# Fitting a nanobody to ribosomal protein bS16

How can one binder satisfy a surface that mixes oily, polar and charged groups? This site on small ribosomal subunit protein bS16 offers prolines, leucines and aromatic rings that reward burial, alongside acids, bases and amides that need new partners when they lose their water.

Target sequence: MVRLRLTRVGKKKQPSYRLVAANSTSPRDGRFIEILGHYNPLTDPPTVVFKEDKILAWLQKGAQPTDAVKQLLVTGGIWQKFTGKEHKWPEPPKQEPAPSPAPEASVPSEAVKEPVETA

Starting nanobody: QVQLVESGGGLVQAGDSLTLSCAASGRTDSIGVMGWFRQHPGKEREFVASINWRDGRTYYADSVKGRFTISRDDVKNMVYLQMNSLKPEDTAVYYCAASFLDHPMRYAEWYPYWGQGTQVTVSS

The predicted pose of the binder on its target:
């Protein structure tokens, strides 16, 4: 089984990654079939450079991406091209009916007639 | 495949401290980064803090640096946000977020998994 996975390259304090196709039985540190791209998490925004045609070809053959690779493929739109449909991450949580942080202003200025206070 | 549940929000006064918690379940072994975002009423989510799941490196938005601390409990699969010296402008819904990538992401679109949020209100 072929996996699409990230392998770390770069200096000890400057992680950078290669996206590779590799046999699932291969050790992580060396044996891979093909380099498919590069991911540098330390840039802002992070740098992602993928060889799309090669990645799609491997996916078509049944290669299985790791969770991290799939996330990058979804972010870059490649996963959606492979499946032919949109990909939905969980909906952003709705801001709940927080009582309201702010304002107020005082809509109820009229309802203040607490009757007896002054009568 | 990752579920996140925040807790610890509430109403406090300016100058108070508060600790938010986020419990992660599901494919927690695959998590690379967890972070906190917040959303003020009517505004977009903004980055607050993140922690690299493996090496513990932390990143903070400038507006909270020095006041907030993000940390992780390896045994409980928990992430915490200790918020000190709270100000009224910290009032927001705080969301825990998780990504399988191990990078200091401050862009919400790079986080596939989110909790439902917990309200923090800081009165003056």
């Amino acid at each position: 089984m072929v996996r699409l996975r990230l392998t770390r390259v770069g200096k000890k304090k400057q992680p950078s990654y290669r996206l590779v196709a590799a046999n699932s039985t291969s050790p992580r540190d060396g044996r891979f079939i093909e380099i498919l791209g590069h991911y540098n998490p330390l840039t802002d925004p992070p740098t992602v450079v993928f060889k799309e045609d090669k990645i799609l070809a491997w996916l078509q053959k049944g290669a299985q991406p790791t969770d991290a690779v799939k996330q990058l493929l979804v972010t870059g739109g490649i996963w959606q091209k492979f499946t032919g449909k949109e990909h939905k991450w969980p909906e952003p949580p709705k801001q709940e009916p927080a009582p309201s942080p702010a304002p107020e202003a005082s809509v109820p200025s009229e309802a203040v007639k607490e009757p007896v206070e002054t009568a | 495949q990752v579920q996140l549940v925040e807790s610890g929000g509430g109403l406090v006064q300016a100058g108070d401290s508060l600790t938010l918690s986020c419990a992660a379940s599901g494919r927690t072994d695959s998590i690379g980064v967890m972070g906190w975002f917040r959303q003020h009423p009517g505004k977009e989510r903004e980055f607050v803090a993140s922690i690299n799941w493996r090496d513990g490196r932390t990143y903070y938005a400038d507006s909270v640096k020095g006041r907030f601390t993000i940390s992780r409990d390896d045994v409980k699969n928990m992430v915490y946000l200790q918020m000190n010296s709270l100000k009224p402008e910290d009032t927001a819904v705080y969301y825990c977020a998780a990504s399988f990538l191990d990078h200091p992401m401050r862009y919400a679109e790079w986080y596939p998994y989110w909790g439902q949020g917990t309200q923090v209100t800081v009165s003056s």

All structures and binding effects described here come from computer prediction, not from laboratory experiments. Residues are numbered sequentially along each chain, not by an antibody scheme. Each round edits the parent, meaning the best design so far, and CDR1 to CDR3 are the binder's variable loops.

## Round 1

Problem. In CDR3, Leu101 packs against the target's Tyr39, Ala68, Gln71 and Leu72, while His103 rests on target Pro41. What follows from Leu101Tyr/His103Tyr?

Solution. Predicted binding is far weaker, and the parent stays. No reliable pose emerges, so the new contacts are unknown. Tyrosine may fit poorly where leucine sat, but the edits are not tested separately.

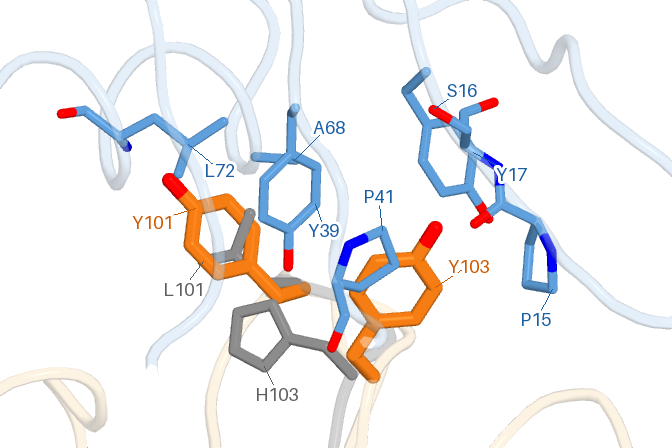
Leu101Tyr/His103Tyr is laid onto the parent's pose, with old side chains gray, new ones orange, and target residues, including Tyr39, Pro41 and Leu72, blue. In every panel, a dashed line is a polar contact in that particular model; some don't hold up in repeat predictions, and the text doesn't count them.

## Round 2

Problem. Ser99 and Asp102 of CDR3 hydrogen-bond to target Gln71 and Tyr17, respectively. How does Ser99Ala/Asp102Ser fare?

Solution. The calculation strongly disfavors it, and it is dropped. The binder cannot be placed with confidence. Alanine lacks a hydroxyl and serine is shorter than aspartate, so both bonds may be lost.

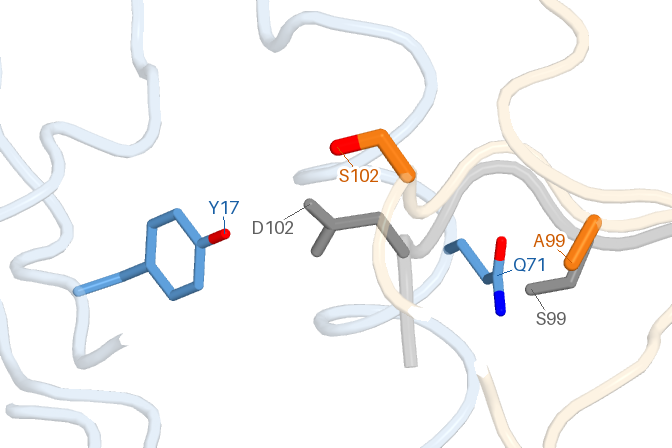
Ser99Ala/Asp102Ser is shown with target Tyr17 and Gln71.

## Round 3

Problem. In CDR3, Phe100 lies against target Asp67 and Ala68 and makes a backbone hydrogen bond to Gln71. The binder's Pro104 has no lasting contact. What does Phe100Gly/Pro104Leu do?

Solution. It is expected to hurt greatly, so the parent stands. No dependable complex is predicted. Gaining a glycine and losing a proline could loosen the loop, besides removing the ring's packing.

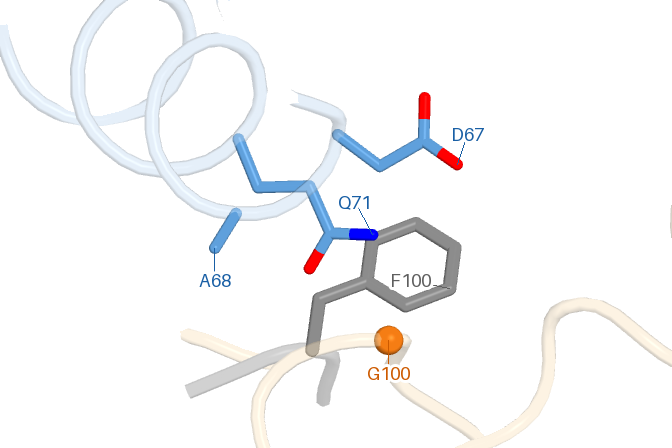
Phe100Gly appears beside target Asp67, Ala68 and Gln71.

## Round 4

Problem. Leu101Phe/Asp102Phe replaces the leucine lying between target Tyr39 and Leu72, and the aspartate bonded to target Tyr17. Do aromatic rings suit these places?

Solution. Predicted affinity is much lower, and neither edit is kept. The pose is uncertain. Phenylalanine cannot reproduce the aspartate's hydrogen bond, and adjacent rings may crowd the site.

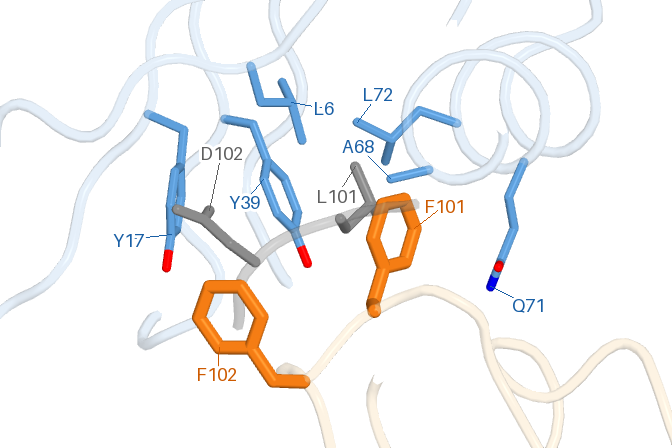
Leu101Phe/Asp102Phe is drawn with target residues including Tyr17, Tyr39 and Leu72.

## Round 5

Problem. Leu101 touches both the target's strand at Tyr39 and its helix at Leu72, while Arg106, also in CDR3, has no consistent partner. What is the effect of Leu101Gly/Arg106Leu?

Solution. The pair is predicted to diminish binding sharply and is discarded. There is no trustworthy pose, but glycine would plausibly leave a gap where leucine covered nonpolar surface.

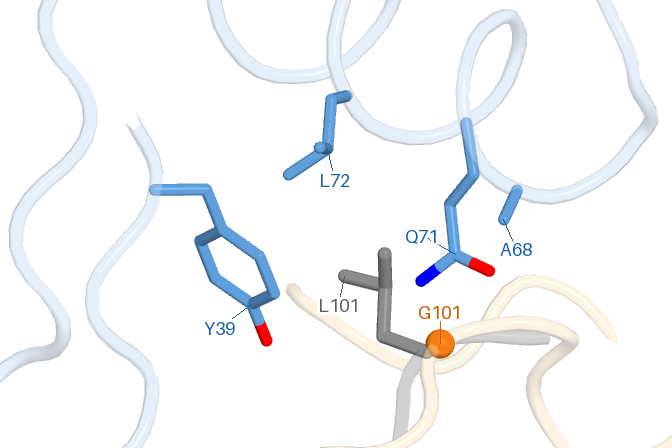
Leu101Gly is laid onto the parent's pose beside target Tyr39, Ala68, Gln71 and Leu72.

## Round 6

Problem. Asp102 bonds to target Tyr17, and Pro112, late in CDR3, sits against target Gln71 and Trp89. Does Asp102Ile/Pro112Phe help or hurt?

Solution. It is expected to hurt badly, leaving the parent in place. The prediction settles on no clear arrangement. Isoleucine's side chain cannot accept a hydrogen bond, and phenylalanine may be too large for the proline's space.

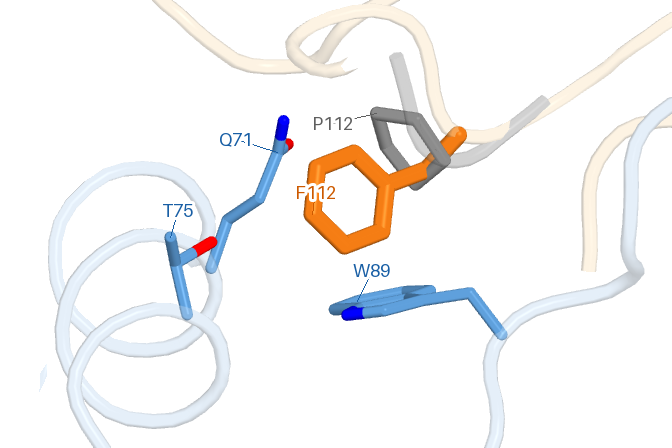
Pro112Phe is shown near target Gln71, Thr75 and Trp89.

## Round 7

Problem. Ser30 of CDR1 touches and hydrogen-bonds to target Asp67, while Phe100 covers target Asp67 and Ala68. How does Ser30Ala/Phe100Met compare with the parent?

Solution. Predicted binding is weaker, so the parent remains. Ala30 still touches Asp67 but loses the hydrogen bond. Met100 packs against target Asp67 and Gln71 and retains the backbone bond to Gln71, but leaves Ala68. Either the missing hydroxyl or the missing ring could explain the decline.

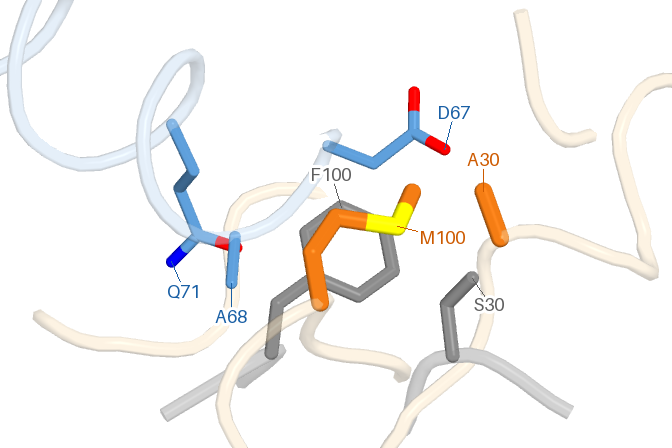
Ser30Ala/Phe100Met appears with target Asp67, Ala68 and Gln71.

## Round 8

Problem. Arg57 of CDR2 only grazes target Lys13, and Leu101 nestles among target Tyr39, Ala68, Gln71 and Leu72. What comes of Arg57Asn/Leu101Phe?

Solution. The calculation heavily disfavors the pair, which is set aside without a credible pose. Leu101Phe is shared with round 4, suggesting that a flat ring fits poorly here, although it has a companion edit each time.

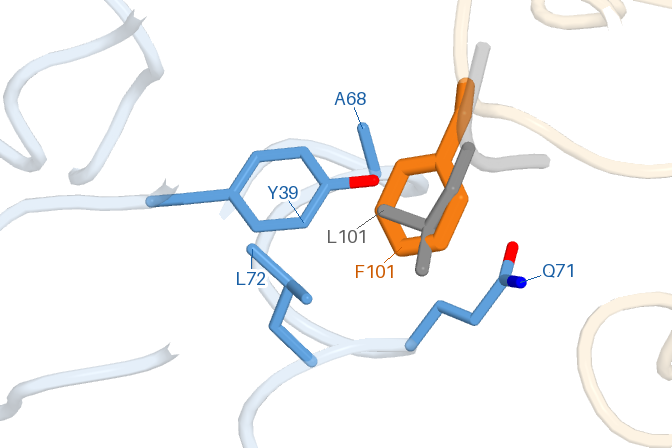
Leu101Phe is drawn among target Tyr39, Ala68, Gln71 and Leu72.

## Round 9

Problem. Leu101Trp/Asp102Gly enlarges the residue facing target Tyr39 and Leu72 and shrinks its neighbor, which bonds to target Tyr17. What is the result?

Solution. Predicted affinity is far lower, and the parent is retained. The binding geometry is unresolved. Any flexibility from glycine probably fails to offset tryptophan's bulk and the loss of the carboxylate.

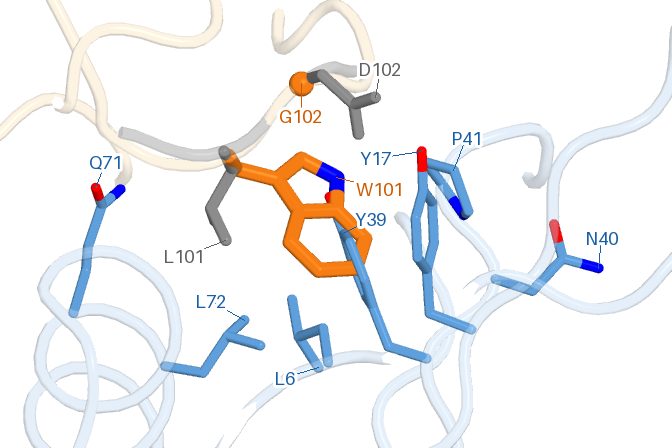
Leu101Trp/Asp102Gly is laid onto the parent's pose near target residues including Tyr17, Tyr39 and Leu72.

## Round 10

Problem. Ser99 hydrogen-bonds to target Gln71, and Phe100 leans on target Asp67 and Ala68. Ser99Val/Phe100Asn reverses their polar and nonpolar characters. How does it fare?

Solution. Predicted binding is much weaker, so neither edit advances. No convincing pose is found. Valine lacks serine's hydroxyl, and asparagine would likely cover the target helix less well than a ring.

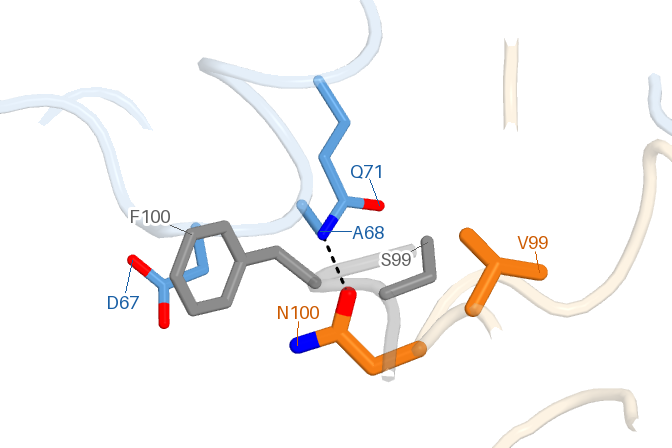
Ser99Val/Phe100Asn is shown against target Asp67, Ala68 and Gln71.

## Round 11

Problem. Val33 of CDR1 makes no regular target contact, while Tyr113 of CDR3 packs against target Trp89 and Pro90. What does Val33Ala/Tyr113Arg do?

Solution. It is predicted to boost binding and becomes the parent. Ala33 likewise has no regular contact, and Arg113 touches Pro90. The pose shifts: Phe100 gains packing on target Gln71, and Asp102 gains a backbone hydrogen bond to target Tyr39. The benefit may come from this reseating of CDR3, which cannot be assigned to either edit alone.

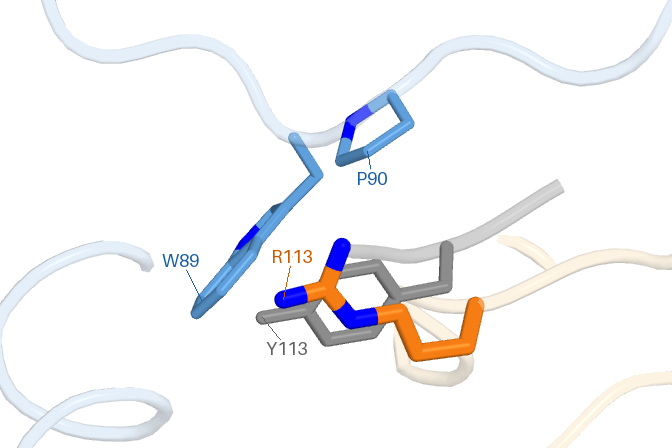
Tyr113Arg appears beside target Trp89 and Pro90.

## Round 12

Problem. In this parent, Leu101 meets target Tyr39, Ala68, Gln71 and Leu72, and Pro112 meets target Gln71 and Trp89. What follows from Leu101Ile/Pro112Gln?

Solution. The edits are predicted to diminish binding greatly and are dropped. The binder's placement is unreliable. Isoleucine matches leucine in size but branches nearer the backbone, while glutamine removes proline's constraint, so either could distort the loop.

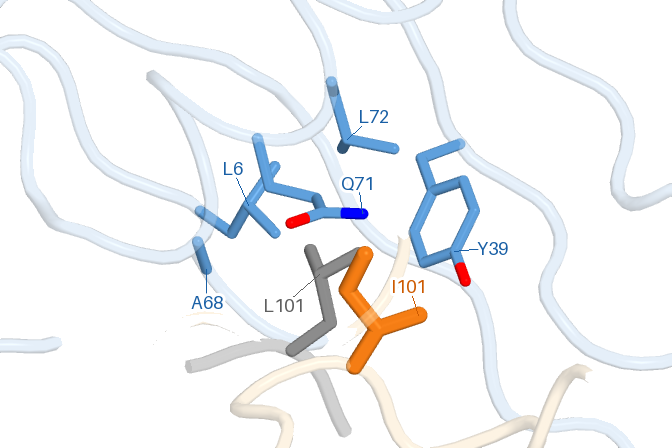
Leu101Ile is drawn with target Leu6, Tyr39, Ala68, Gln71 and Leu72.

## Round 13

Problem. His103 touches target Pro15 and Pro41. Trp110, also in CDR3, packs against target Tyr39, Pro46, Val48 and Leu72, with a backbone hydrogen bond to Gln71. Does His103Tyr/Trp110Met help or hurt?

Solution. It is expected to help, and the variant becomes the parent. Tyr103 keeps both proline contacts and adds target Tyr17. Met110 retains Tyr39, Pro46 and the backbone bond but gives up Val48 and Leu72. Elsewhere, the binder's Arg57 gains a hydrogen bond to the backbone of target Lys12.

The larger ring may cover the proline-lined patch better, while flexible methionine adapts nearby, though their contributions cannot be separated. Because His103Tyr also appeared in round 1, Leu101Tyr now looks the likelier cause of that loss.

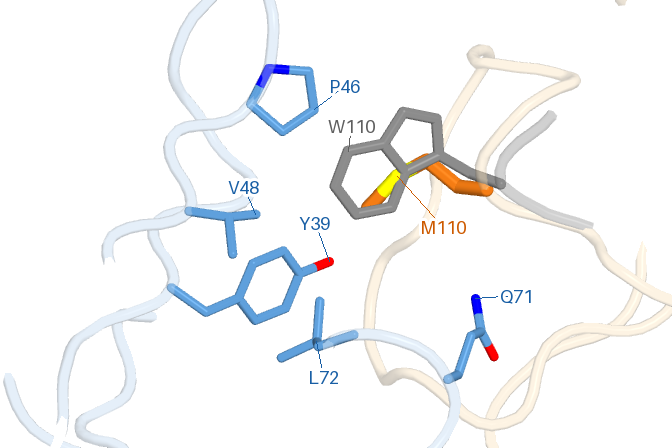
Trp110Met is shown with target Tyr39, Pro46, Val48, Gln71 and Leu72.

## Round 14

Problem. Arg54 of CDR2 lies near the like charge of target Arg28, and Ser99 bonds to target Gln71. What is the effect of Arg54Lys/Ser99Glu?

Solution. Predicted affinity is much lower, and the parent stays. No pose is well supported. Lysine keeps the positive charge, while glutamate may force a long, charged side chain into a space suited to serine.

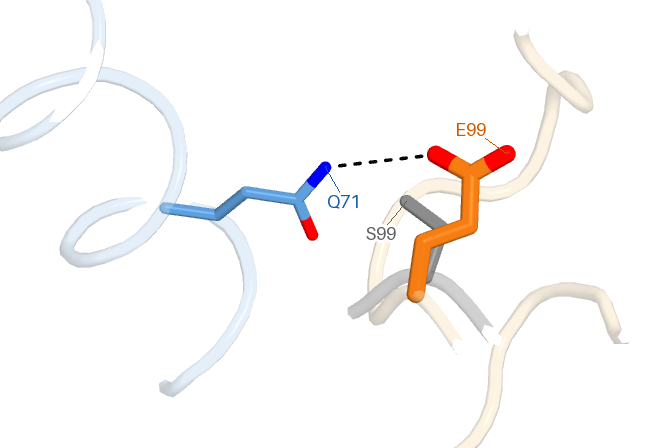
Ser99Glu appears next to target Gln71.

## Round 15

Problem. Tyr107 of CDR3 hydrogen-bonds to target Asp44 and lies on Pro45 and Pro46. The binder's Arg113 now touches target Trp89 and Pro90. How does Tyr107Val/Arg113Asn fare?

Solution. The calculation disfavors it, and it is not kept. Val107 reaches only Pro46, and Asn113 has no stable contact. As the pose shifts, the binder loses Arg57's bond to target Lys12, Phe100's packing on target Trp89 and Arg106's salt bridge to target Asp44. The longer side chains may help hold the binder's orientation.

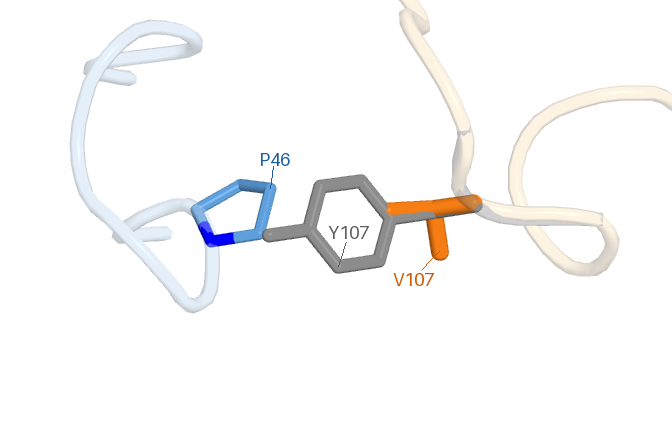
Tyr107Val is shown near target Pro46, with the parent laid onto the new pose.

## What this target asks of a binder

The best design comes from round 13 and carries Val33Ala/His103Tyr/Trp110Met/Tyr113Arg. Its predicted binding is far stronger than the starting nanobody's, and its interface is modelled with confidence.

Final sequence: QVQLVESGGGLVQAGDSLTLSCAASGRTDSIGAMGWFRQHPGKEREFVASINWRDGRTYYADSVKGRFTISRDDVKNMVYLQMNSLKPEDTAVYYCAASFLDYPMRYAEMYPRWGQGTQVTVSS

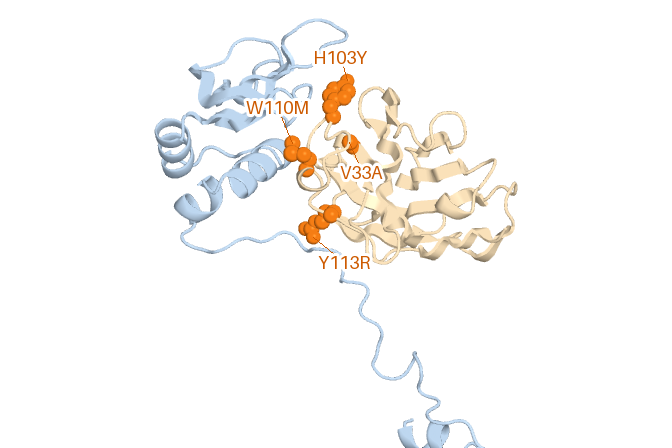
The whole final complex shows the target in pale blue and the binder in pale orange, with side chains that differ from the start as orange spheres.

The predictions favor an interface carried by CDR3. At its center, they prefer a small hydroxyl at 99 for target Gln71, an aromatic ring at 100 against the target helix, leucine at 101 between target Tyr39 and Leu72, and a short carboxylate at 102 for target Tyr17.

Around that center, the favored design sets tyrosines at 103 and 107 against target prolines, flexible methionine at 110 by target Tyr39 and Pro46, and proline and arginine at 112 and 113 beside target Trp89. From CDR1, Arg27 and Ser30 give target Asp67 a salt bridge and a hydrogen bond.

The calculations argue against resizing or reshaping Leu101, removing the hydrogen-bonding groups at 99 and 102, or shortening 107 and 113 together. Every variant that alters positions 99 to 102 has weaker predicted binding, and the gains come from outside that stretch. Since all edits come in pairs, each single-position preference remains an inference.